Design review of a nanobody against a DUF2750 domain-containing protein

The target is a DUF2750 domain-containing protein from Oceanospirillaceae.

Target sequence: MRFTPYDEEYAAVPELRGAELLDYFLLRAFETEEVWSLREGKDWMIRDASEHRVMSLWPYKRYASDAALDIWQSGRPDAVALEYFLEDIIPELIADNILFDVMPRNGETGFLISPQKLASIFEGMMDAGEYRLDG

Starting nanobody, numbered sequentially along the chain: DVQLVESGGGLVQPGGSLRLSCAASESISNINLLAWYRQGPGEQRELVAVIFSKGGAFYADSVKGRFTISRDNAKNMVYLLMSNLRPEDTAVYYCNRVYRGPWGQGTQVTVSS

Backbone model:
């Protein structure tokens, strides 16, 4: 089980766009069984983005740390187990109409997805192993 | 659904080369991420190489510098060029969309003197 990106992997991430960012996150978060985000004090960092509130997600600490050093300096990288994320965190966020920003990097927005949709994707991966983003 | 069929495996001596092919039943232009996996005897299936829709790629450390993944969207093909093969590369190799079923039958690569 790997908890840091390979060197070539890390170098390639800035070129990922759109659904590639989600696919990459799913690949690595399912393997590590953990999800990274940023905390502000005891709470998860939730940001305003136009008409939405967003919580950032990464599959590795390194990406969360990169983001904190740049524009989210009040944020502290922290992880949760994937099971806890799906069972406890996602249900609380649904009521608040919070979207996930998956793999933001280099100051750019990642892939925006609802907690309901992300949970559905992970459930499909665990049950049948089949999922299509555009299907 | 897109069906992915692996071929090109075989028996090869250490230091040898093989090119694996993965033929898709439909267009792969809309598939963002394609990958090669392998599973050795009594082992879990492991990721070997990933290629993104625009041609970026990354590799497991165990194969870095020896394997090259590529894709040809016009021909609906994904390739894995394997060189300087070692006995520990012996496995069934699978082509798939990022951990999504169904898995094909794979293609056997055996590296033995």
């Amino acid at each position: 089980m790997r908890f840091t990106p390979y060197d070539e992997e890390y170098a390639a991430v800035p070129e990922l766009r759109g659904a590639e960012l989600l696919d990459y996150f799913l690949l690595r978060a399912f393997e590590t069984e953990e999800v990274w985000s940023l905390r502000e004090g005891k709470d998860w960092m939730i940001r305003d983005a136009s008409e939405h509130r967003v919580m950032s997600l990464w599959p590795y600490k390194r990406y969360a740390s990169d983001a904190a050093l740049d524009i989210w300096q009040s944020g502290r990288p922290d992880a949760v187990a994937l099971e806890y994320f799906l069972e406890d965190i996602i249900p609380e966020l649904i009521a608040d109409n919070i979207l996930f920003d998956v793999m933001p990097r280099n100051g750019e927005t990642g892939f925006l997805i609802s907690p309901q949709k992300l949970a559905s994707i992970f459930e499909g991966m665990m049950d049948a192993g089949e999922y299509r983003l555009d299907g | 659904d897109v069906q992915l069929v692996e071929s090109g495996g075989g028996l090869v001596q250490p230091g040898g080369s093989l090119r694996l092919s993965c033929a898709a039943s439909e267009s792969i232009s809309n598939i963002n991420l394609l990958a090669w996996y392998r599973q050795g005897p009594g082992e879990q299936r492991e990721l070997v190489a990933v290629i993104f829709s625009k041609g970026g790629a990354f590799y497991a450390d165990s194969v870095k510098g020896r394997f090259t993944i590529s894709r040809d969207n016009a021909k609906n093909m994904v390739y894995l060029l394997m060189s300087n093969l070692r006995p520990e590369d012996t496995a069934v190799y699978y082509c798939n969309r990022v951990y999504r079923g169904p898995w094909g039958q794979g293609t056997q690569v055996t590296v033995s003197s």

All structures and binding changes described here are computed predictions, not measurements.

The first step makes two substitutions, L33H in CDR1 and F52Y in CDR2. Predicted affinity: a large decline from the starting design, which remains the current lead. Binder Leu33 originally rests against target Asp23, and binder Phe52 against target Leu16. Added polarity may spoil this packing, but the variant cannot be placed reliably, and neither substitution can be singled out.

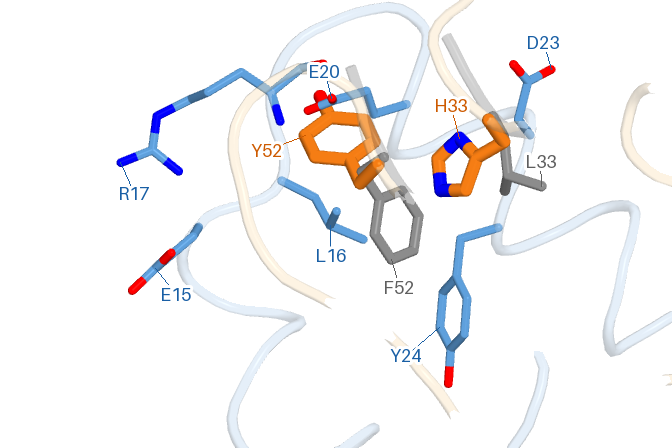
L33H and F52Y laid onto the earlier pose, with old side chains in gray, new ones in orange and target residues, including Leu16, Glu20 and Asp23, in blue. In every panel, a dashed line is a polar contact in that particular model; some don't hold up in repeat predictions, and the text doesn't count them.

The next step pairs S53E in CDR2 with R100Y in CDR3. Predicted binding deteriorates. In the current lead, Ser53 hydrogen-bonds to target Glu20 and Arg100 forms a salt bridge with target Asp23. The variant's pose is uncertain, but adding a negative charge and removing a positive one probably suits this acidic surface poorly.

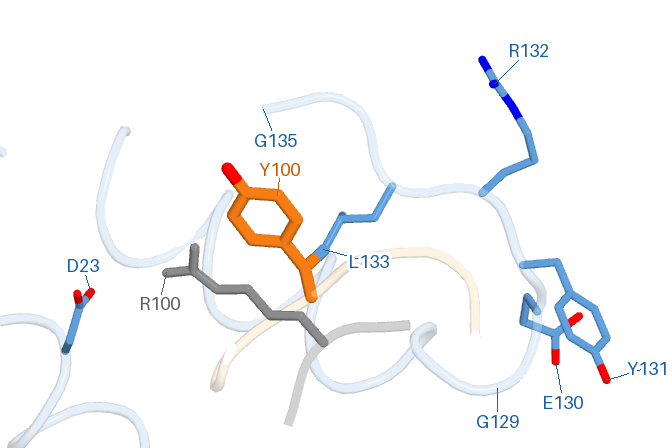
R100Y, with target residues including Asp23, Glu130 and Tyr131.

In terms of predicted binding, F58Y in CDR2 makes the binder far inferior to the current lead. Binder Phe58 nestles among target Tyr6, Glu8, Glu9 and Tyr24. Tyrosine adds only a hydroxyl, so the site may lack room or a bonding partner for it, though there is no dependable pose to confirm this.

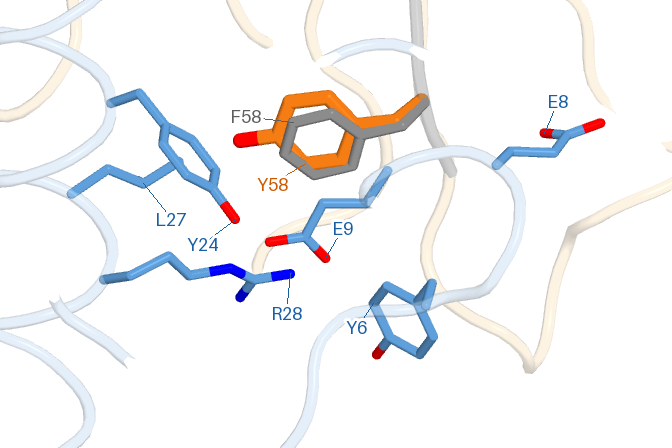
F58Y laid onto the earlier pose, among target Tyr6, Glu8, Glu9 and Tyr24.

Against the current lead, F52S is expected to lose heavily on binding. Serine is too small and polar to reproduce the ring's hydrophobic contact with target Leu16. That loss is a plausible cause, although the variant's placement is unresolved.

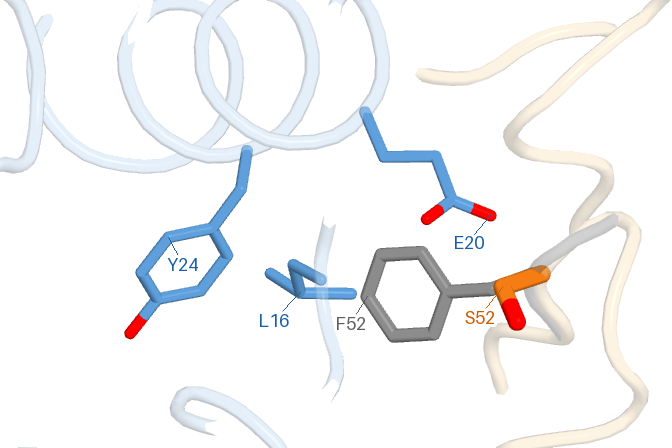
F52S laid onto the earlier pose, with target Leu16, Glu20 and Tyr24.

The bottom line on K54S with G56A, both in CDR2, is greatly improved predicted binding, and the pair is carried forward. Binder Lys54 only grazes target Glu20, and Ser54 has no consistent partner. Binder Ala56 brushes target Ala12, where glycine makes no lasting contact. The clearer gains lie elsewhere, as binder Phe52 reaches target Tyr24 and binder Tyr99 meets target Met125. The pair may help the binder seat itself, but the individual contributions are unknown.

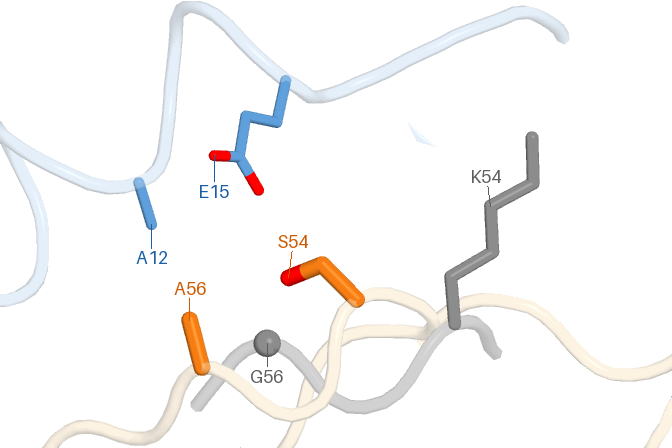
K54S and G56A, with target Ala12 and Glu15.

The following step is N32Y in CDR1. Predicted affinity: a steep decline from the current lead. Binder Asn32 lies against target Glu20, whereas tyrosine lies against target Ala19 and Asp23. Farther away, binder Phe58 loses target Tyr6, and binder Asp61 loses its salt bridge to target Arg2. The bulky ring may lever the other end of the interface out of position.

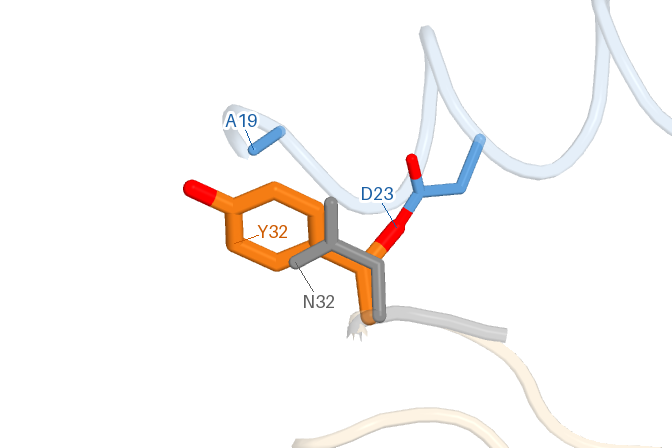
N32Y beside target Ala19 and Asp23, with the old binder laid onto the new pose.

After F52Y in CDR2 and Y99Q in CDR3, modelled binding weakens. Binder Phe52 contacts target Ala12, Leu16, Glu20 and Tyr24, of which tyrosine keeps only Leu16. At binder position 99, glutamine trades target Met125 for a hydrogen bond to Asp23 and packing with Leu26 and Ile121. The salt bridge from binder Lys64 to target Glu8 also disappears. The new contacts apparently fail to repay these losses.

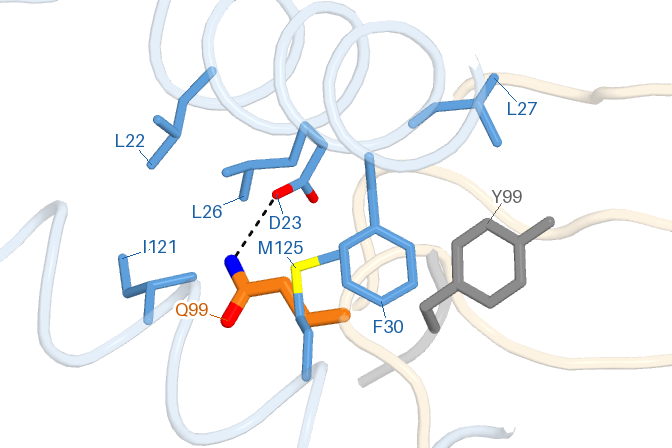
Y99Q, with target Asp23, Leu26, Ile121 and Met125.

N32T with S53P leaves the binder inferior to the current lead in predicted binding. Binder Ser53 hydrogen-bonds to target Glu20 through both backbone and side chain. Proline still touches Glu20 but has neither an amide hydrogen nor a hydroxyl to offer, a likely cost. Binder Thr32 also gives up asparagine's packing with Glu20 for a glancing contact with target Asp23, and binder Lys64 again loses its salt bridge.

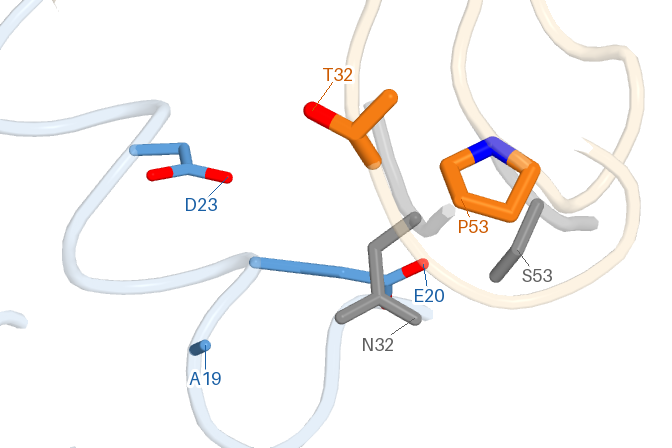
N32T and S53P, with target Ala19, Glu20 and Asp23.

Against the current lead, V98A in CDR3 is predicted to win on binding, and it is kept. Valine contacts target Leu26 and Leu27, while alanine retains only Leu27. Its binder neighbour Tyr99, however, now settles against target Leu27 and Glu31 and hydrogen-bonds to the latter. A smaller residue at 98 seems to let that ring find a better position.

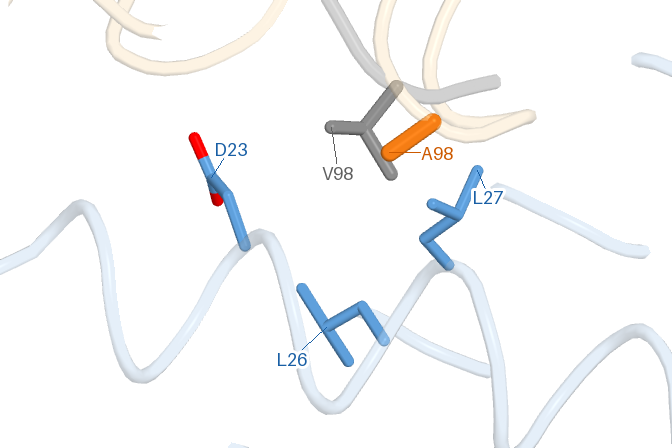
V98A, with target Asp23, Leu26 and Leu27.

The bottom line on N32Q with L33D is much poorer predicted binding. In the current lead, Asn32 contacts target Ala19, Glu20 and Asp23, and Leu33 contacts target Asp23 and Leu27. Neither replacement holds on to the target, and the binder adopts a different pose. Repulsion between the new aspartate and target Asp23 may contribute.

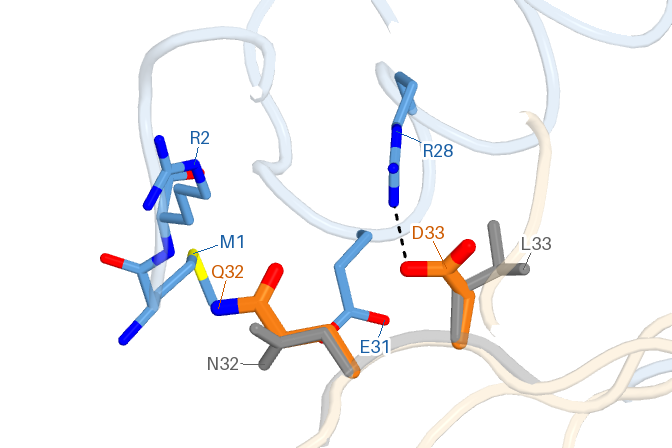
N32Q and L33D, with the old binder laid onto the new pose and target Met1, Arg2, Arg28 and Glu31 drawn.

Next comes G101S in CDR3. Predicted affinity: an improvement over the current lead, so the serine stays. Glycine only skims target Ala128, whereas serine hydrogen-bonds to the backbone of target Gly124. Binder Ala98 also picks up target Leu26. These gains appear to outweigh the packing lost between binder Arg100 and target Leu26 and Met125, and between binder Lys64 and target Glu8.

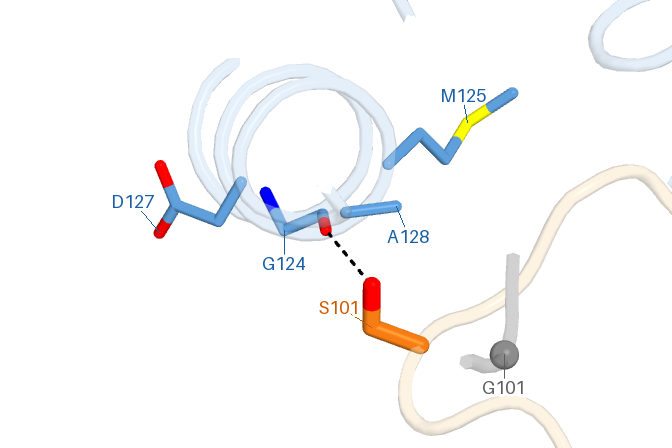
G101S, with target Gly124, Met125, Asp127 and Ala128.

After F58G, predicted binding deteriorates sharply. The ring's contacts with target Tyr6, Glu8, Glu9 and Arg28 shrink to a faint touch on Tyr6, and the pose shifts. Binder Phe52 loses its packing with target Glu20, and binder Ser53 its hydrogen bonds to that residue. New hydrogen bonds from binder Asn32 to target Glu15 and Glu20 do not compensate, suggesting that Phe58 anchors the whole arrangement.

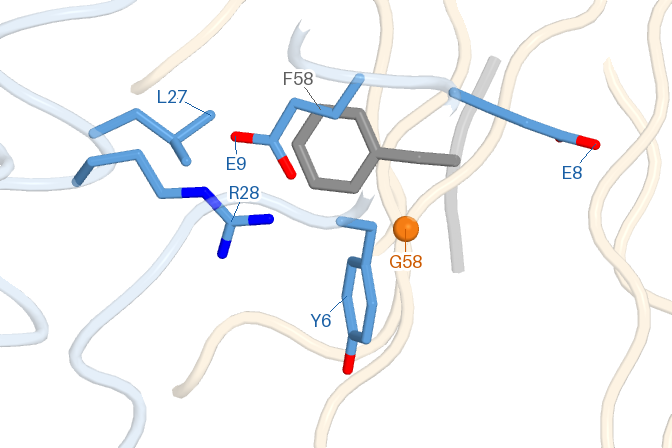
F58G, with target Tyr6, Glu8, Glu9 and Arg28.

In terms of modelled binding, A57T in CDR2 with A98G in CDR3 makes the binder superior to the current lead, and both are adopted. Binder position 57 hardly reaches target Glu8 before or after. Binder Ala98 contacts target Asp23, Leu26 and Leu27, while glycine merely brushes Leu27 and Met125. Elsewhere, binder Ser54 gains a hydrogen bond to target Glu20, binder Ala60 meets target Tyr6, and binder Arg100 regains target Leu26. Against this, binder Phe58 loses target Arg28 and binder Lys64 its salt bridge to target Glu8. The benefit looks indirect and cannot be assigned to either substitution.

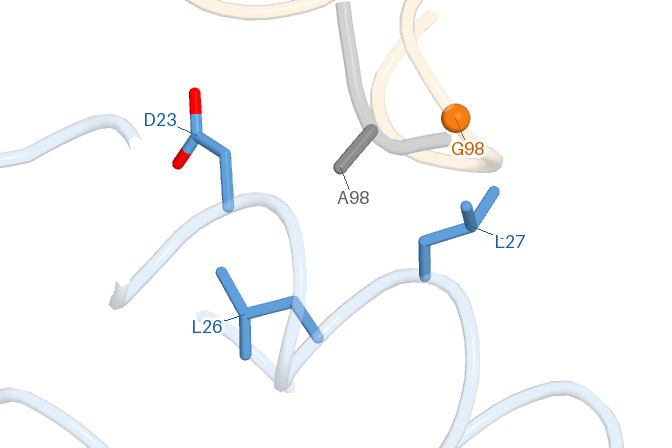
A98G, with target Asp23, Leu26 and Leu27.

Against the current lead, G98R with Y99K is expected to lose on binding by a wide margin. Binder Arg98 contacts target Met125 and forms a salt bridge with Asp23, but binder Arg100 loses its own bridge to Asp23 and its contact with target Leu26. Binder Lys99 keeps target Phe30 while giving up tyrosine's hold on Leu27 and Glu31. In the framework, Leu47 leaves target Leu27 and Asp61 gains a bridge to target Arg2. The added arginine seems merely to displace an existing charge pair, while packing suffers.

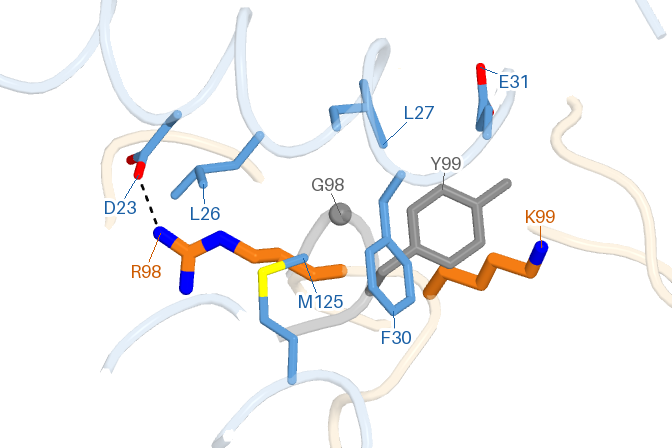
G98R and Y99K, with target Asp23, Leu27, Phe30, Glu31 and Met125.

The bottom line on N32K with S54R is poorer predicted binding. Binder Lys32 keeps asparagine's packing partners but lacks its hydrogen bond to target Asp23. Binder Arg54 keeps the backbone hydrogen bond to target Glu20, loses the side-chain one, and brings its positive charge against target Arg17. Binder Lys64 gains contact with target Glu8, while binder Arg100 loses target Leu26. Lost hydrogen bonds and local repulsion probably outweigh any attraction to the acidic patch.

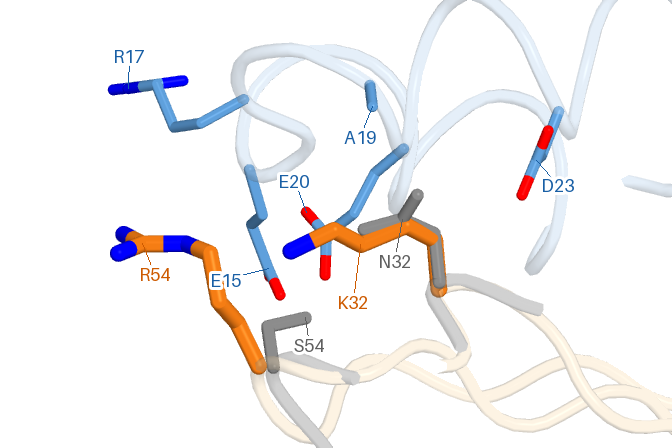
N32K and S54R, with target Arg17, Ala19, Glu20 and Asp23.

After T57S, predicted binding remains comparable, and the current lead keeps its threonine. A marginal contact with target Glu8 disappears, while binder Lys64 comes to rest against that residue. The threonine's methyl group appears to matter little.

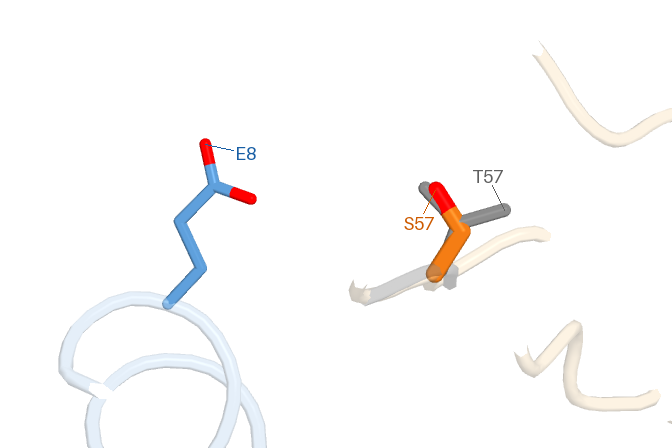
T57S, with target Glu8.

The best design overall carries K54S, G56A, A57T, V98G (by way of alanine) and G101S. It is predicted to bind far better than the starting nanobody, with a confidently modelled interface.

Final sequence: DVQLVESGGGLVQPGGSLRLSCAASESISNINLLAWYRQGPGEQRELVAVIFSSGATFYADSVKGRFTISRDNAKNMVYLLMSNLRPEDTAVYYCNRGYRSPWGQGTQVTVSS

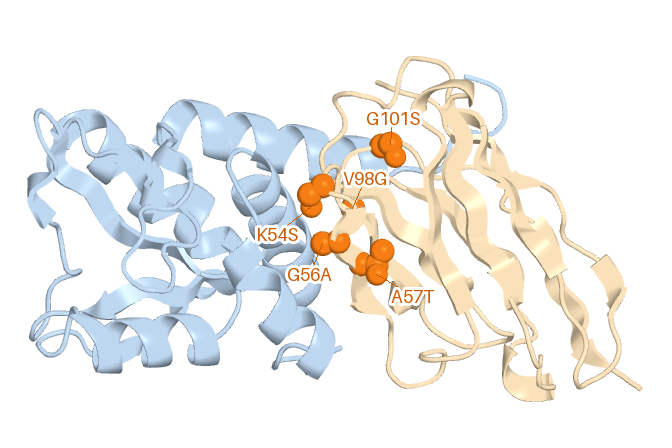
The whole final complex, with the target in pale blue, the binder in pale orange and side chains that differ from the start as orange spheres.

The predictions favor a binder that keeps phenylalanine at 58, against target Tyr6, Glu8, Glu9 and Tyr24, and at 52, against target Leu16, Glu20 and Tyr24. They favor well-placed partners for the target's acids: binder Ser53 and Ser54 for Glu20, and binder Asn32 and Arg100 for Asp23. Binder Leu33 and Leu47 supply hydrophobic cover for target Leu27. In CDR3, the preferred arrangement is a very small residue at 98, tyrosine at 99 against target Leu27, Phe30 and Glu31, and serine at 101, although its bond to target Gly124 is not evident in the final complex. Binder position 57 accepts threonine or serine about equally.

The clearest things to avoid on the binder are removing either phenylalanine ring, adding a hydroxyl at 58 and placing a bulky ring at 32. With less certainty, because these substitutions come in pairs, the predictions also disfavor tyrosine at 52, acids at 33 or 53, proline at 53, and extra positive charge at 32, 54, 98 or 99, however inviting the acidic surface looks.